# Fitting a nanobody to a type VI secretion protein

The site on this target, a type VI secretion protein, poses a mixed chemical problem. Its largely helical surface combines nonpolar side chains with lysines, an arginine and several acids. A binder has to cover the greasy parts while leaving each charge either a partner or access to water.

Target sequence: MKCLLMPFLALIVSGAYAQTLPDLTSFSEQQIFENWVQNRCIGKIADSKSLKDDAIASAAAWLEASNQPAGNFETADKVIDNLLNEKPGGNAPVGYQVLKCSLIANSDAIRSLGVQK

Starting nanobody: QVQLQESGGGLVQPGGSLRLSCAASGFTFSDYPMYWVRQAPEKGLEWVSTISGGGDPTYYKDSVKGRFTVSRDNAKNTLYLQMNSLKPEDAAQYYCATFAYDNGKDSYYRGQGTQVTVSS

Computed backbone of the complex, before any changes:
């Protein structure tokens, strides 16, 4: 008696288009750190409870994805507070707090923390 | 004043279990994610687990996933870490932590820690 091989034809859905957001773990450690800083900063400046809660939860998700030492985040939190007291450089308008958070996340002070151990 | 007090550490054998607690006060506990961090001798602080204000979702470092369970009791302002199948590399000082509002300042707080020792 010969055993019949069952051919399994794999359906390749090569014509279907699907778009998904990246996995948090696919980001570099530096990108994760900068995204944490941005979300943490937004959580500090947000006026609405829904935005503040979302920023807090979002920062927590980035921190969980990170393998950097916890001390870097403790230090970055103080740096965020200090830089929130600074005026934006150049022609950036005063009072655009979300813009300020983006500038903080891309500052030399923050980028230096992300590469130190 | 924000206060975080860890307890429940001790000496266990490999494969053993411990349950850590963190008593919190001085902030609206249920509004904030809570964190467990640890530090082994001559190592930096390492994030272990995160739990949202409402208790779900939770997050774990890969090396503890499936062995550790974080939970919270918002009525008692208490955070927990159940640690099962403990390994020598889990030996560390364990801290609970949060980024919380206190006295007009949103800041980072970490307790004094509780020691977990794993040895035969």
């Amino acid at each position: 008696m010969k055993c019949l091989l069952m051919p399994f034809l794999a359906l390749i859905v090569s014509g279907a288009y699907a778009q998904t957001l990246p996995d948090l773990t696919s980001f570099s450690e530096q990108q994760i750190f900068e995204n944490w800083v941005q979300n943490r900063c937004i959580g500090k400046i947000a006026d609405s409870k829904s935005l503040k809660d979302d920023a807090i939860a979002s920062a927590a998700a980035w921190l969980e994805a990170s393998n950097q030492p916890a001390g870097n985040f403790e230090t970055a939190d103080k740096v965020i507070d200090n830089l929130l007291n600074e005026k934006p450089g150049g022609n950036a308008p005063v009072g655009y707090q979300v813009l300020k958070c983006s500038l903080i996340a891309n500052s030399d002070a923050i980028r230096s923390l992300g590469v130190q151990k | 004043q924000v206060q975080l007090q860890e307890s429940g550490g001790g000496l266990v054998q490999p494969g053993g279990s411990l349950r850590l607690s963190c008593a919190a006060s001085g902030f609206t506990f249920s509004d904030y994610p809570m964190y467990w961090v640890r530090q082994a001798p001559e190592k930096g602080l390492e994030w272990v687990s995160t739990i949202s204000g409402g208790g779900d979702p939770t997050y774990y470092k890969d090396s503890v996933k499936g062995r550790f369970t974080v939970s919270r009791d918002n009525a008692k302002n208490t955070l927990y870490l159940q640690m099962n199948s403990l390994k020598p590399e889990d030996a560390a000082q364990y801290y609970c932590a949060t980024f919380a509002y206190d006295n007009g300042k949103d800041s980072y707080y970490r307790g004094q820690g509780t020691q977990v020792t794993v040895s035969s």

All structures and outcomes here come from computer prediction, not from measurement. Residues are numbered sequentially along each chain, not by an antibody scheme. Each mutant is built on, and compared with, the best design so far, called the incumbent.

## 1. Tyrosine 35 to asparagine

The binder's Tyr35, in the first binding loop (CDR1), rests against the target's Ala60 and Leu63. Applied to the incumbent, the edit to asparagine is predicted to disfavor binding.

No reliable placement emerges for the mutant, so its contacts are unknown. A short, polar amide is probably a poor substitute for a ring on this nonpolar patch.

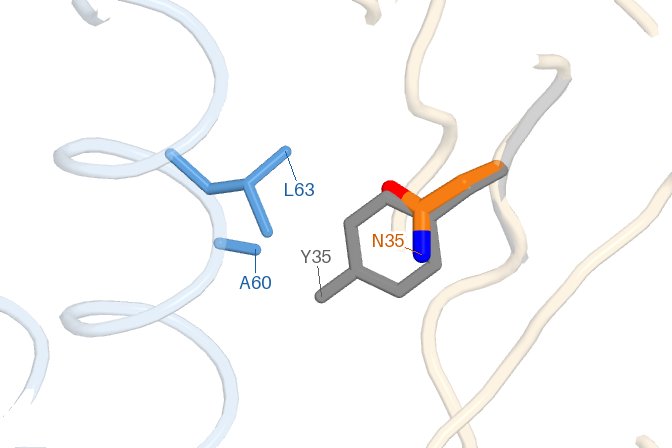
Tyrosine 35 to asparagine, laid onto the earlier design's pose, with the old side chain in gray, the new one in orange and the target's Ala60 and Leu63 in blue. Only one of the repeated predictions is pictured each time, with dashes for its possible hydrogen bonds; the text follows the consensus of the predictions, so the two can differ.

## 2. Aspartate 31 to glutamine and phenylalanine 99 to glutamine

Asp31 in CDR1 forms a salt bridge with the target's Lys49, while Phe99 in CDR3 lies against the target's Trp36, Arg40 and Asp77. All told, the double glutamine variant is predicted to bind far more weakly.

Its position on the target is uncertain. Losing the charge pair, the aromatic packing or both could be responsible.

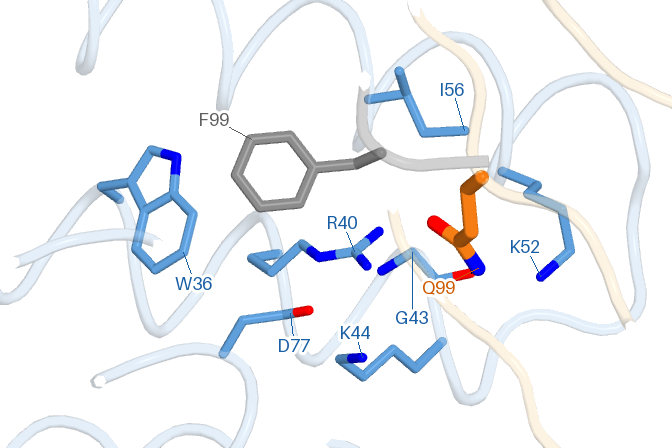
Phenylalanine 99 to glutamine, amid target residues including Trp36, Arg40 and Asp77.

## 3. Tyrosine 108 to lysine

Tyr108 in CDR3 leans on the target's Glu74 and hydrogen-bonds to it. If it becomes lysine, the binder is expected to bind much worse.

The complex cannot be modelled with confidence. Although lysine could in principle pair with glutamate, a flexible charged chain apparently cannot replace a flat ring bearing a hydroxyl.

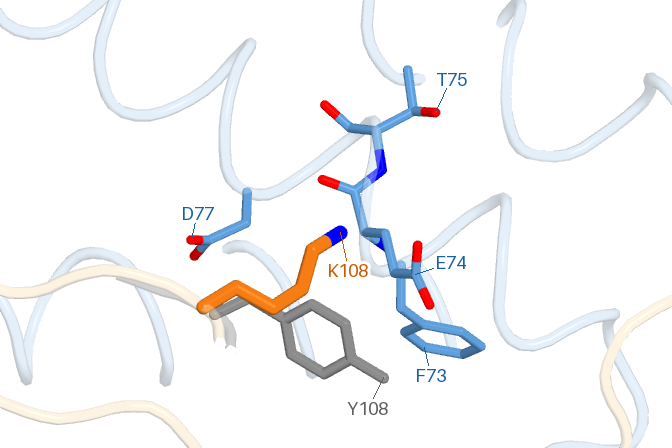
Tyrosine 108 to lysine, laid onto the earlier design's pose beside the target's Phe73, Glu74, Thr75 and Asp77.

## 4. Lysine 105 to isoleucine and tyrosine 108 to leucine

Both positions lie in CDR3, where Lys105 has no lasting target contact and Tyr108 engages the target's Glu74. Applied to the incumbent, the pair disfavors predicted binding.

No dependable structure results. Leucine is hydrophobic but has no hydrogen-bonding side chain, which may matter, though the edit at 105 could contribute too.

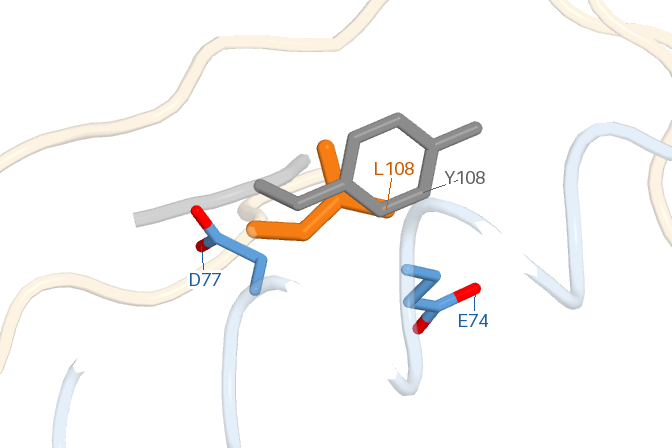
Tyrosine 108 to leucine, with the target's Glu74 and Asp77.

## 5. Tyrosine 108 to asparagine

Here the binder's ring beside the target's Glu74 gives way to a small amide. All told, the asparagine variant is computed to bind more weakly.

Its contacts remain unresolved. Asparagine can donate a hydrogen bond, but it probably lacks the reach and packing surface of tyrosine.

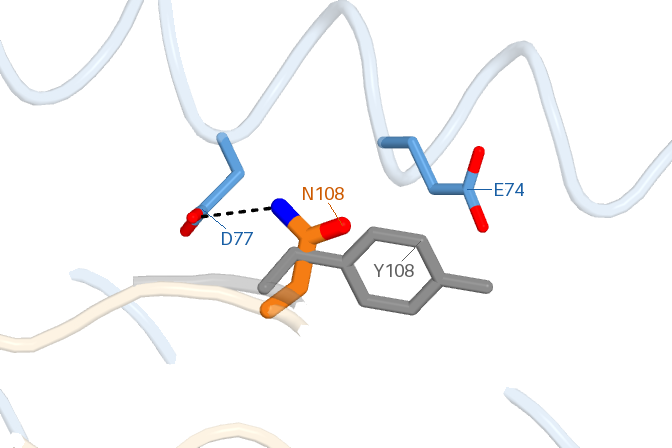
Tyrosine 108 to asparagine, near the target's Glu74 and Asp77.

## 6. Tyrosine 59 to phenylalanine and tyrosine 108 to glutamine

Tyr59 in CDR2 sits against the target's Glu64, and the binder's Tyr108 against the target's Glu74. If both edits are made, the binder is predicted to bind worse.

The mutant finds no clear docking position. Earlier losses at 108 cast suspicion on the glutamine, but this pairing cannot separate the edits.

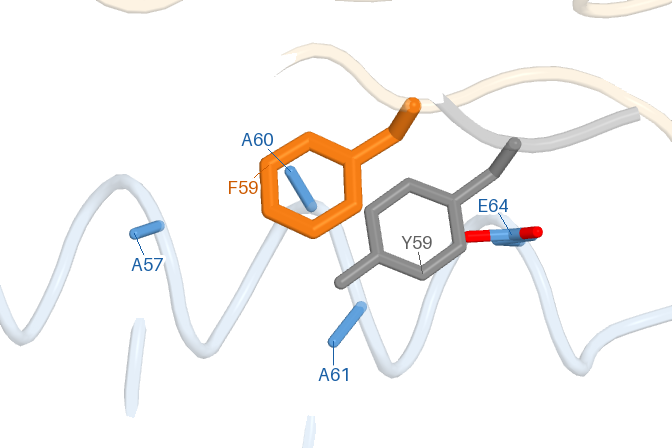
Tyrosine 59 to phenylalanine, with the target's Ala57, Ala60, Ala61 and Glu64.

## 7. Serine 107 to phenylalanine

Ser107 in CDR3 only grazes the target's Arg40 and Asp77. Applied to the incumbent, phenylalanine is expected to disfavor binding.

There is no trustworthy arrangement to inspect. One possibility is that the large ring crowds the interface or distorts the loop.

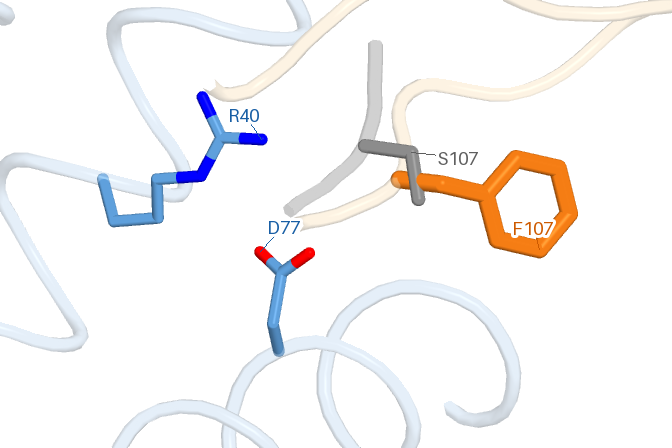
Serine 107 to phenylalanine, beside the target's Arg40 and Asp77.

## 8. Tyrosine 35 to valine and phenylalanine 99 to tryptophan

The binder's Tyr35 covers the target's Ala60 and Leu63, and its Phe99 meets the target's Trp36, Arg40 and Asp77. All told, the variant with valine and tryptophan is modelled as binding more weakly.

How it would sit is unclear. Valine may leave a gap, or tryptophan may be too bulky. The starting design is still the incumbent.

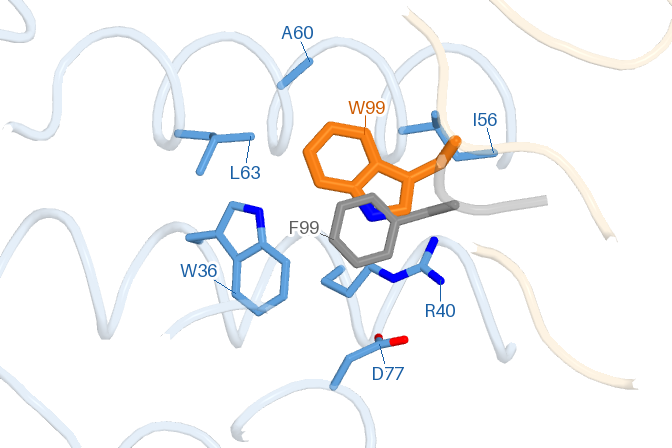
Phenylalanine 99 to tryptophan, among target residues including Trp36, Arg40, Leu63 and Asp77.

## 9. Tyrosine 101 to aspartate

Tyr101 in CDR3 makes no consistent contact with the target. If it becomes aspartate, the binder is predicted to bind far better, and this mutant becomes the incumbent.

Asp101 lies against the target's Lys52 and forms a salt bridge with it. The binder's Asp106 also gains a salt bridge to that lysine. The likely explanation is charge complementarity: an acidic loop now holds a positive side chain that previously had no steady partner on the binder.

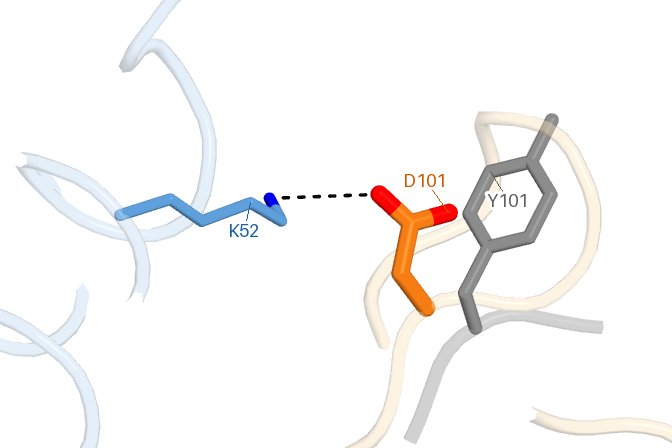
Tyrosine 101 to aspartate, with the target's Lys52.

## 10. Tyrosine 35 to arginine

In the incumbent, which now carries Asp101, Tyr35 presses on the target's Leu63. Applied to this design, arginine is predicted to disfavor binding strongly.

The mutant cannot be placed reliably. Burying a charge against leucine would be costly, and arginine is unlikely to reproduce the fit of tyrosine.

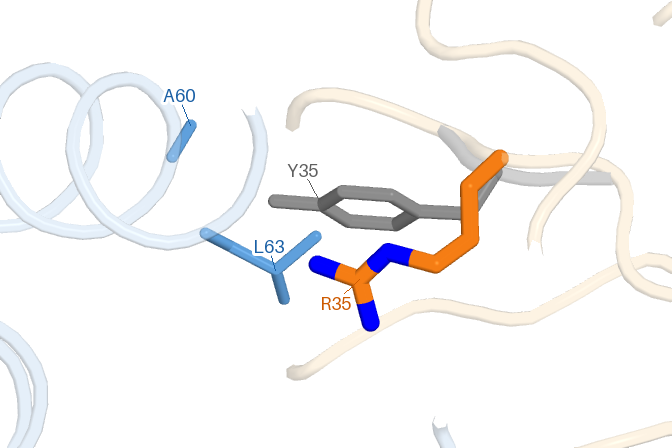
Tyrosine 35 to arginine, laid onto the earlier design's pose near the target's Ala60 and Leu63.

## 11. Tyrosine 59 to asparagine

The binder's Tyr59 lies along the target's Glu64. All told, the asparagine variant is expected to bind more weakly.

Asn59 still touches that glutamate and even adds a hydrogen bond to it. Such a bond must compete with water, so it may be worth less than the broad contact of a ring.

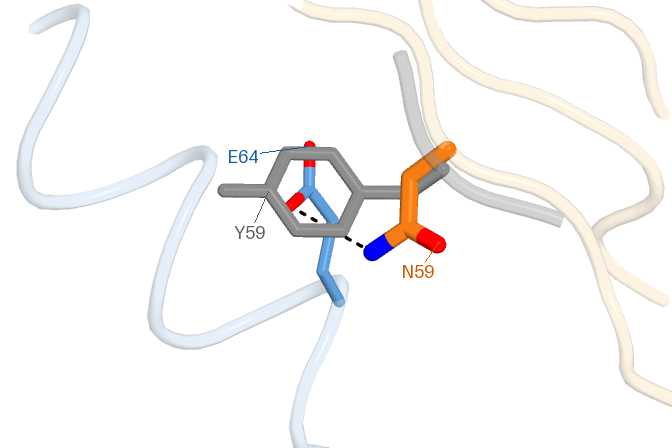
Tyrosine 59 to asparagine, beside the target's Glu64.

## 12. Aspartate 106 to glutamine

Asp106 in CDR3 forms salt bridges with the target's Arg40 and Lys52. It also makes backbone hydrogen bonds with the target's Arg40 and Lys44, and rests against the latter. If it becomes glutamine, the binder is computed to bind much worse.

No convincing complex emerges. Glutamine is neutral and longer, so it would forfeit the salt bridges and might also shift the backbone.

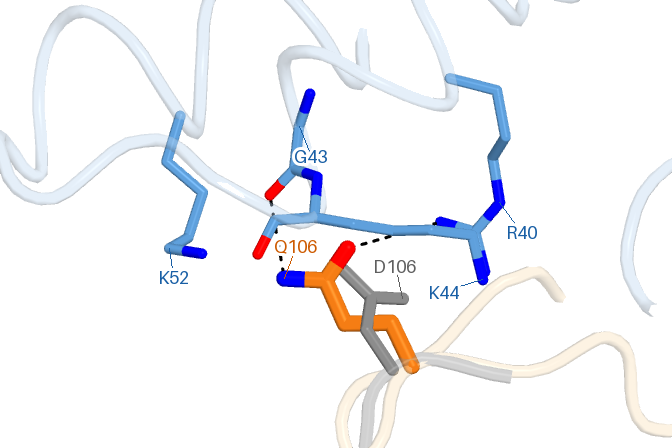
Aspartate 106 to glutamine, with the target's Arg40, Gly43, Lys44 and Lys52.

## 13. Tyrosine 35 to phenylalanine

This edit removes only the hydroxyl from the binder's Tyr35, which touches the target's Leu63. Applied to the incumbent, it sharply disfavors predicted binding.

Phe35 keeps that contact, but the binder's Trp47 loses the target's Phe73, and the binder's Phe99 loses the target's Leu63. The hydroxyl may help organize the surrounding rings, although the contacts do not show how. A need for the whole tyrosine would fit every replacement tried here.

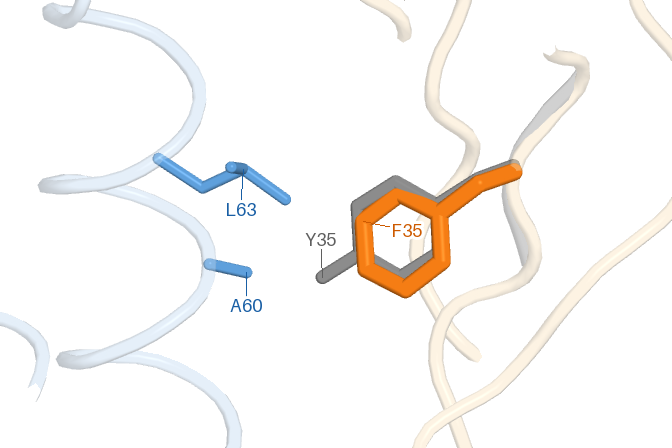
Tyrosine 35 to phenylalanine, with the target's Ala60 and Leu63.

## 14. Phenylalanine 99 to glutamine

The incumbent's Phe99 nestles among the target's Trp36, Arg40, Leu63 and Asp77. All told, the glutamine variant is predicted to bind far more weakly.

Its new contacts cannot be assigned, but an amide probably cannot fill the space as the ring does. This edit alone could account for mutant 2, leaving the importance of the binder's Asp31 open.

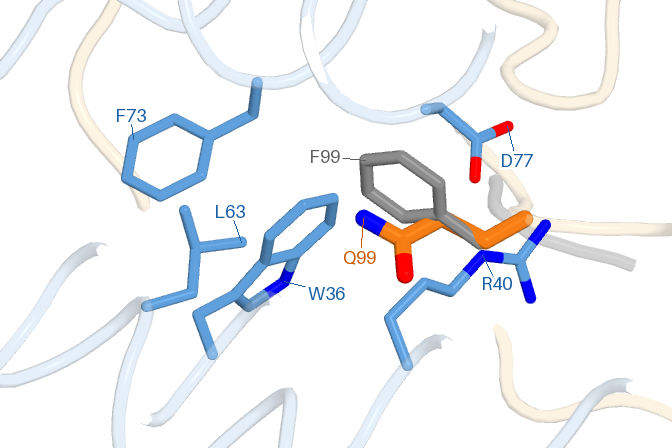
Phenylalanine 99 to glutamine, with the target's Trp36, Arg40, Leu63, Phe73 and Asp77.

## 15. Proline 33 to isoleucine

Pro33 in CDR1 fits against the target's Ile56 and Ala60. If it becomes isoleucine, the binder is expected to bind far worse.

The bound geometry is uncertain. Since isoleucine is also nonpolar, the compact shape of proline or its restraint on the backbone is probably what counts.

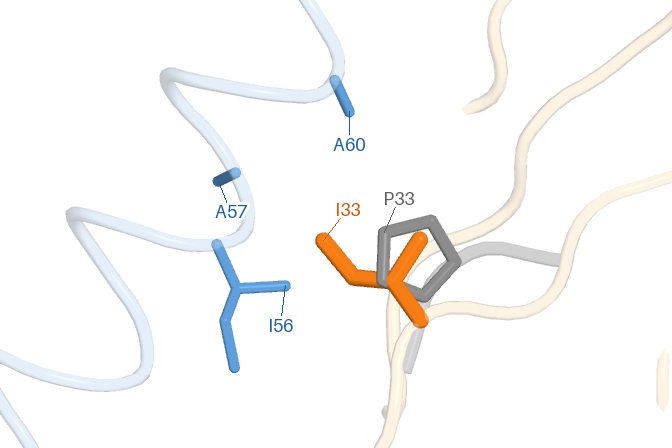
Proline 33 to isoleucine, near the target's Ile56, Ala57 and Ala60.

## 16. Tyrosine 59 to phenylalanine and aspartate 102 to tyrosine

The binder's Tyr59 contacts the target's Glu64, while Asp102 in CDR3 has no regular partner on the target. Applied to the incumbent, these edits are predicted to favor binding, and both are carried forward.

Phe59 stays against the glutamate, and Tyr102 gains no stable contact. The contacts do not explain the gain, and neither edit can take sole credit. Read alongside mutant 11, this suggests that the ring at 59 matters more than its hydroxyl, and that mutant 6 suffers from its edit at 108.

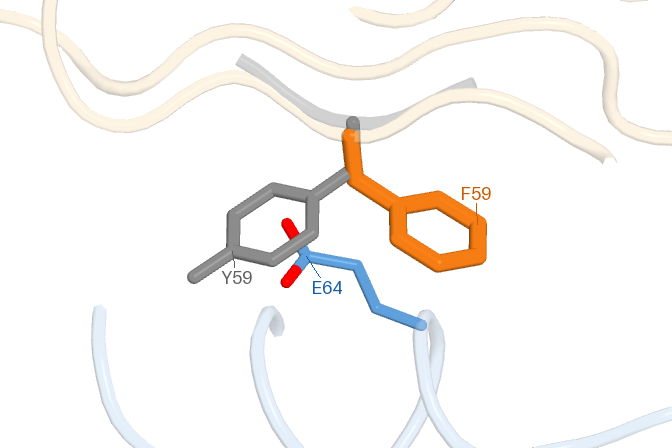
Tyrosine 59 to phenylalanine, beside the target's Glu64.

## 17. Tyrosine 108 to glutamine

The incumbent's Tyr108 touches and hydrogen-bonds to the target's Glu74, and has a backbone hydrogen bond with the target's Asp77. All told, the glutamine variant is computed to bind much more weakly.

It settles into no credible position. Every mutant with a charged, aliphatic or amide replacement here fares worse, which suggests that tyrosine supplies shape and hydrogen bonding together.

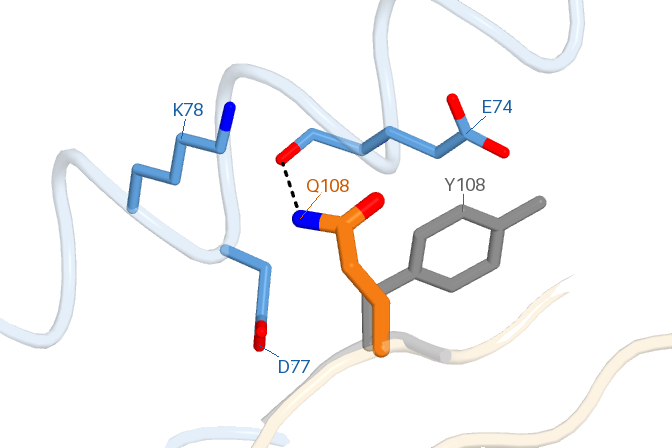
Tyrosine 108 to glutamine, with the target's Glu74, Asp77 and Lys78.

## 18. Proline 57 to serine

Pro57 in CDR2 has no persistent contact with the target. If it becomes serine, the binder is predicted to bind better, and the edit is kept.

Ser57 has no steady target contact either, so the contacts offer no explanation. Releasing the proline's backbone constraint may let the loop settle more comfortably.

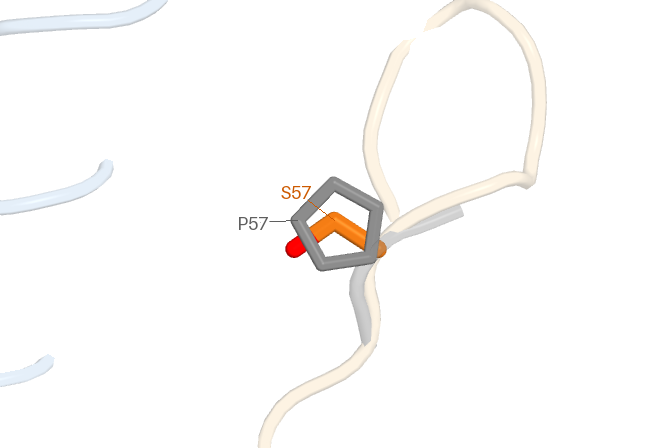
Proline 57 to serine, with no target residue close enough to be drawn.

## The final design and what the target wants

The best design overall is mutant 18: QVQLQESGGGLVQPGGSLRLSCAASGFTFSDYPMYWVRQAPEKGLEWVSTISGGGDSTFYKDSVKGRFTVSRDNAKNTLYLQMNSLKPEDAAQYYCATFADYNGKDSYYRGQGTQVTVSS

It carries proline 57 to serine, tyrosine 59 to phenylalanine, tyrosine 101 to aspartate and aspartate 102 to tyrosine. Its interface is modelled with confidence, and its predicted binding is far better than that of the starting nanobody.

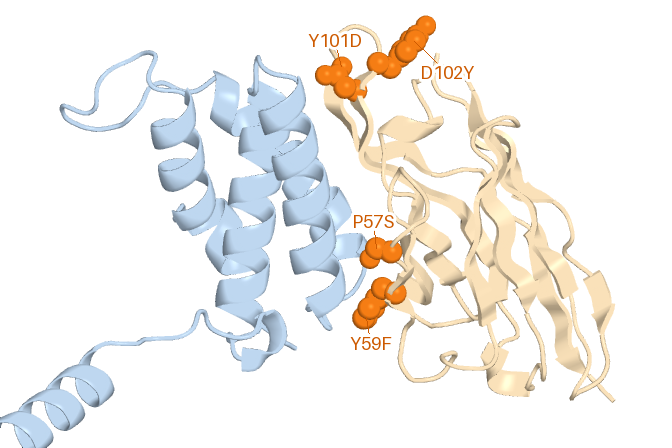
The whole final complex, with the target in pale blue, the binder in pale orange and the side chains that differ from the start as orange spheres.

The predictions favor acidic side chains facing the target's basic patch: binder Asp101 at target Lys52, and binder Asp106 at target Arg40 and Lys52. They also favor closely fitting rings, with binder Pro33 on target Ile56 and Ala60, binder Tyr35 on target Leu63, binder Phe99 beside target Trp36, and binder Tyr108 on target Glu74. Binder position 59 appears to want an aromatic ring against target Glu64, with no need for a hydroxyl.

The binder's framework takes part as well, with Leu45 hydrogen-bonded backbone to backbone with target Ala70, Trp47 against target Leu63, Ala70 and Phe73, and Arg110 paired with target Glu74. No mutant tests these positions.

The predictions argue against neutralizing the binder's Asp106, putting a bulky ring at 107, trading interface rings for amides or flexible charges, or removing even the hydroxyl of Tyr35. They favor keeping that core intact and varying loop positions that lack a steady partner, especially where an opposite charge on the target lies within reach.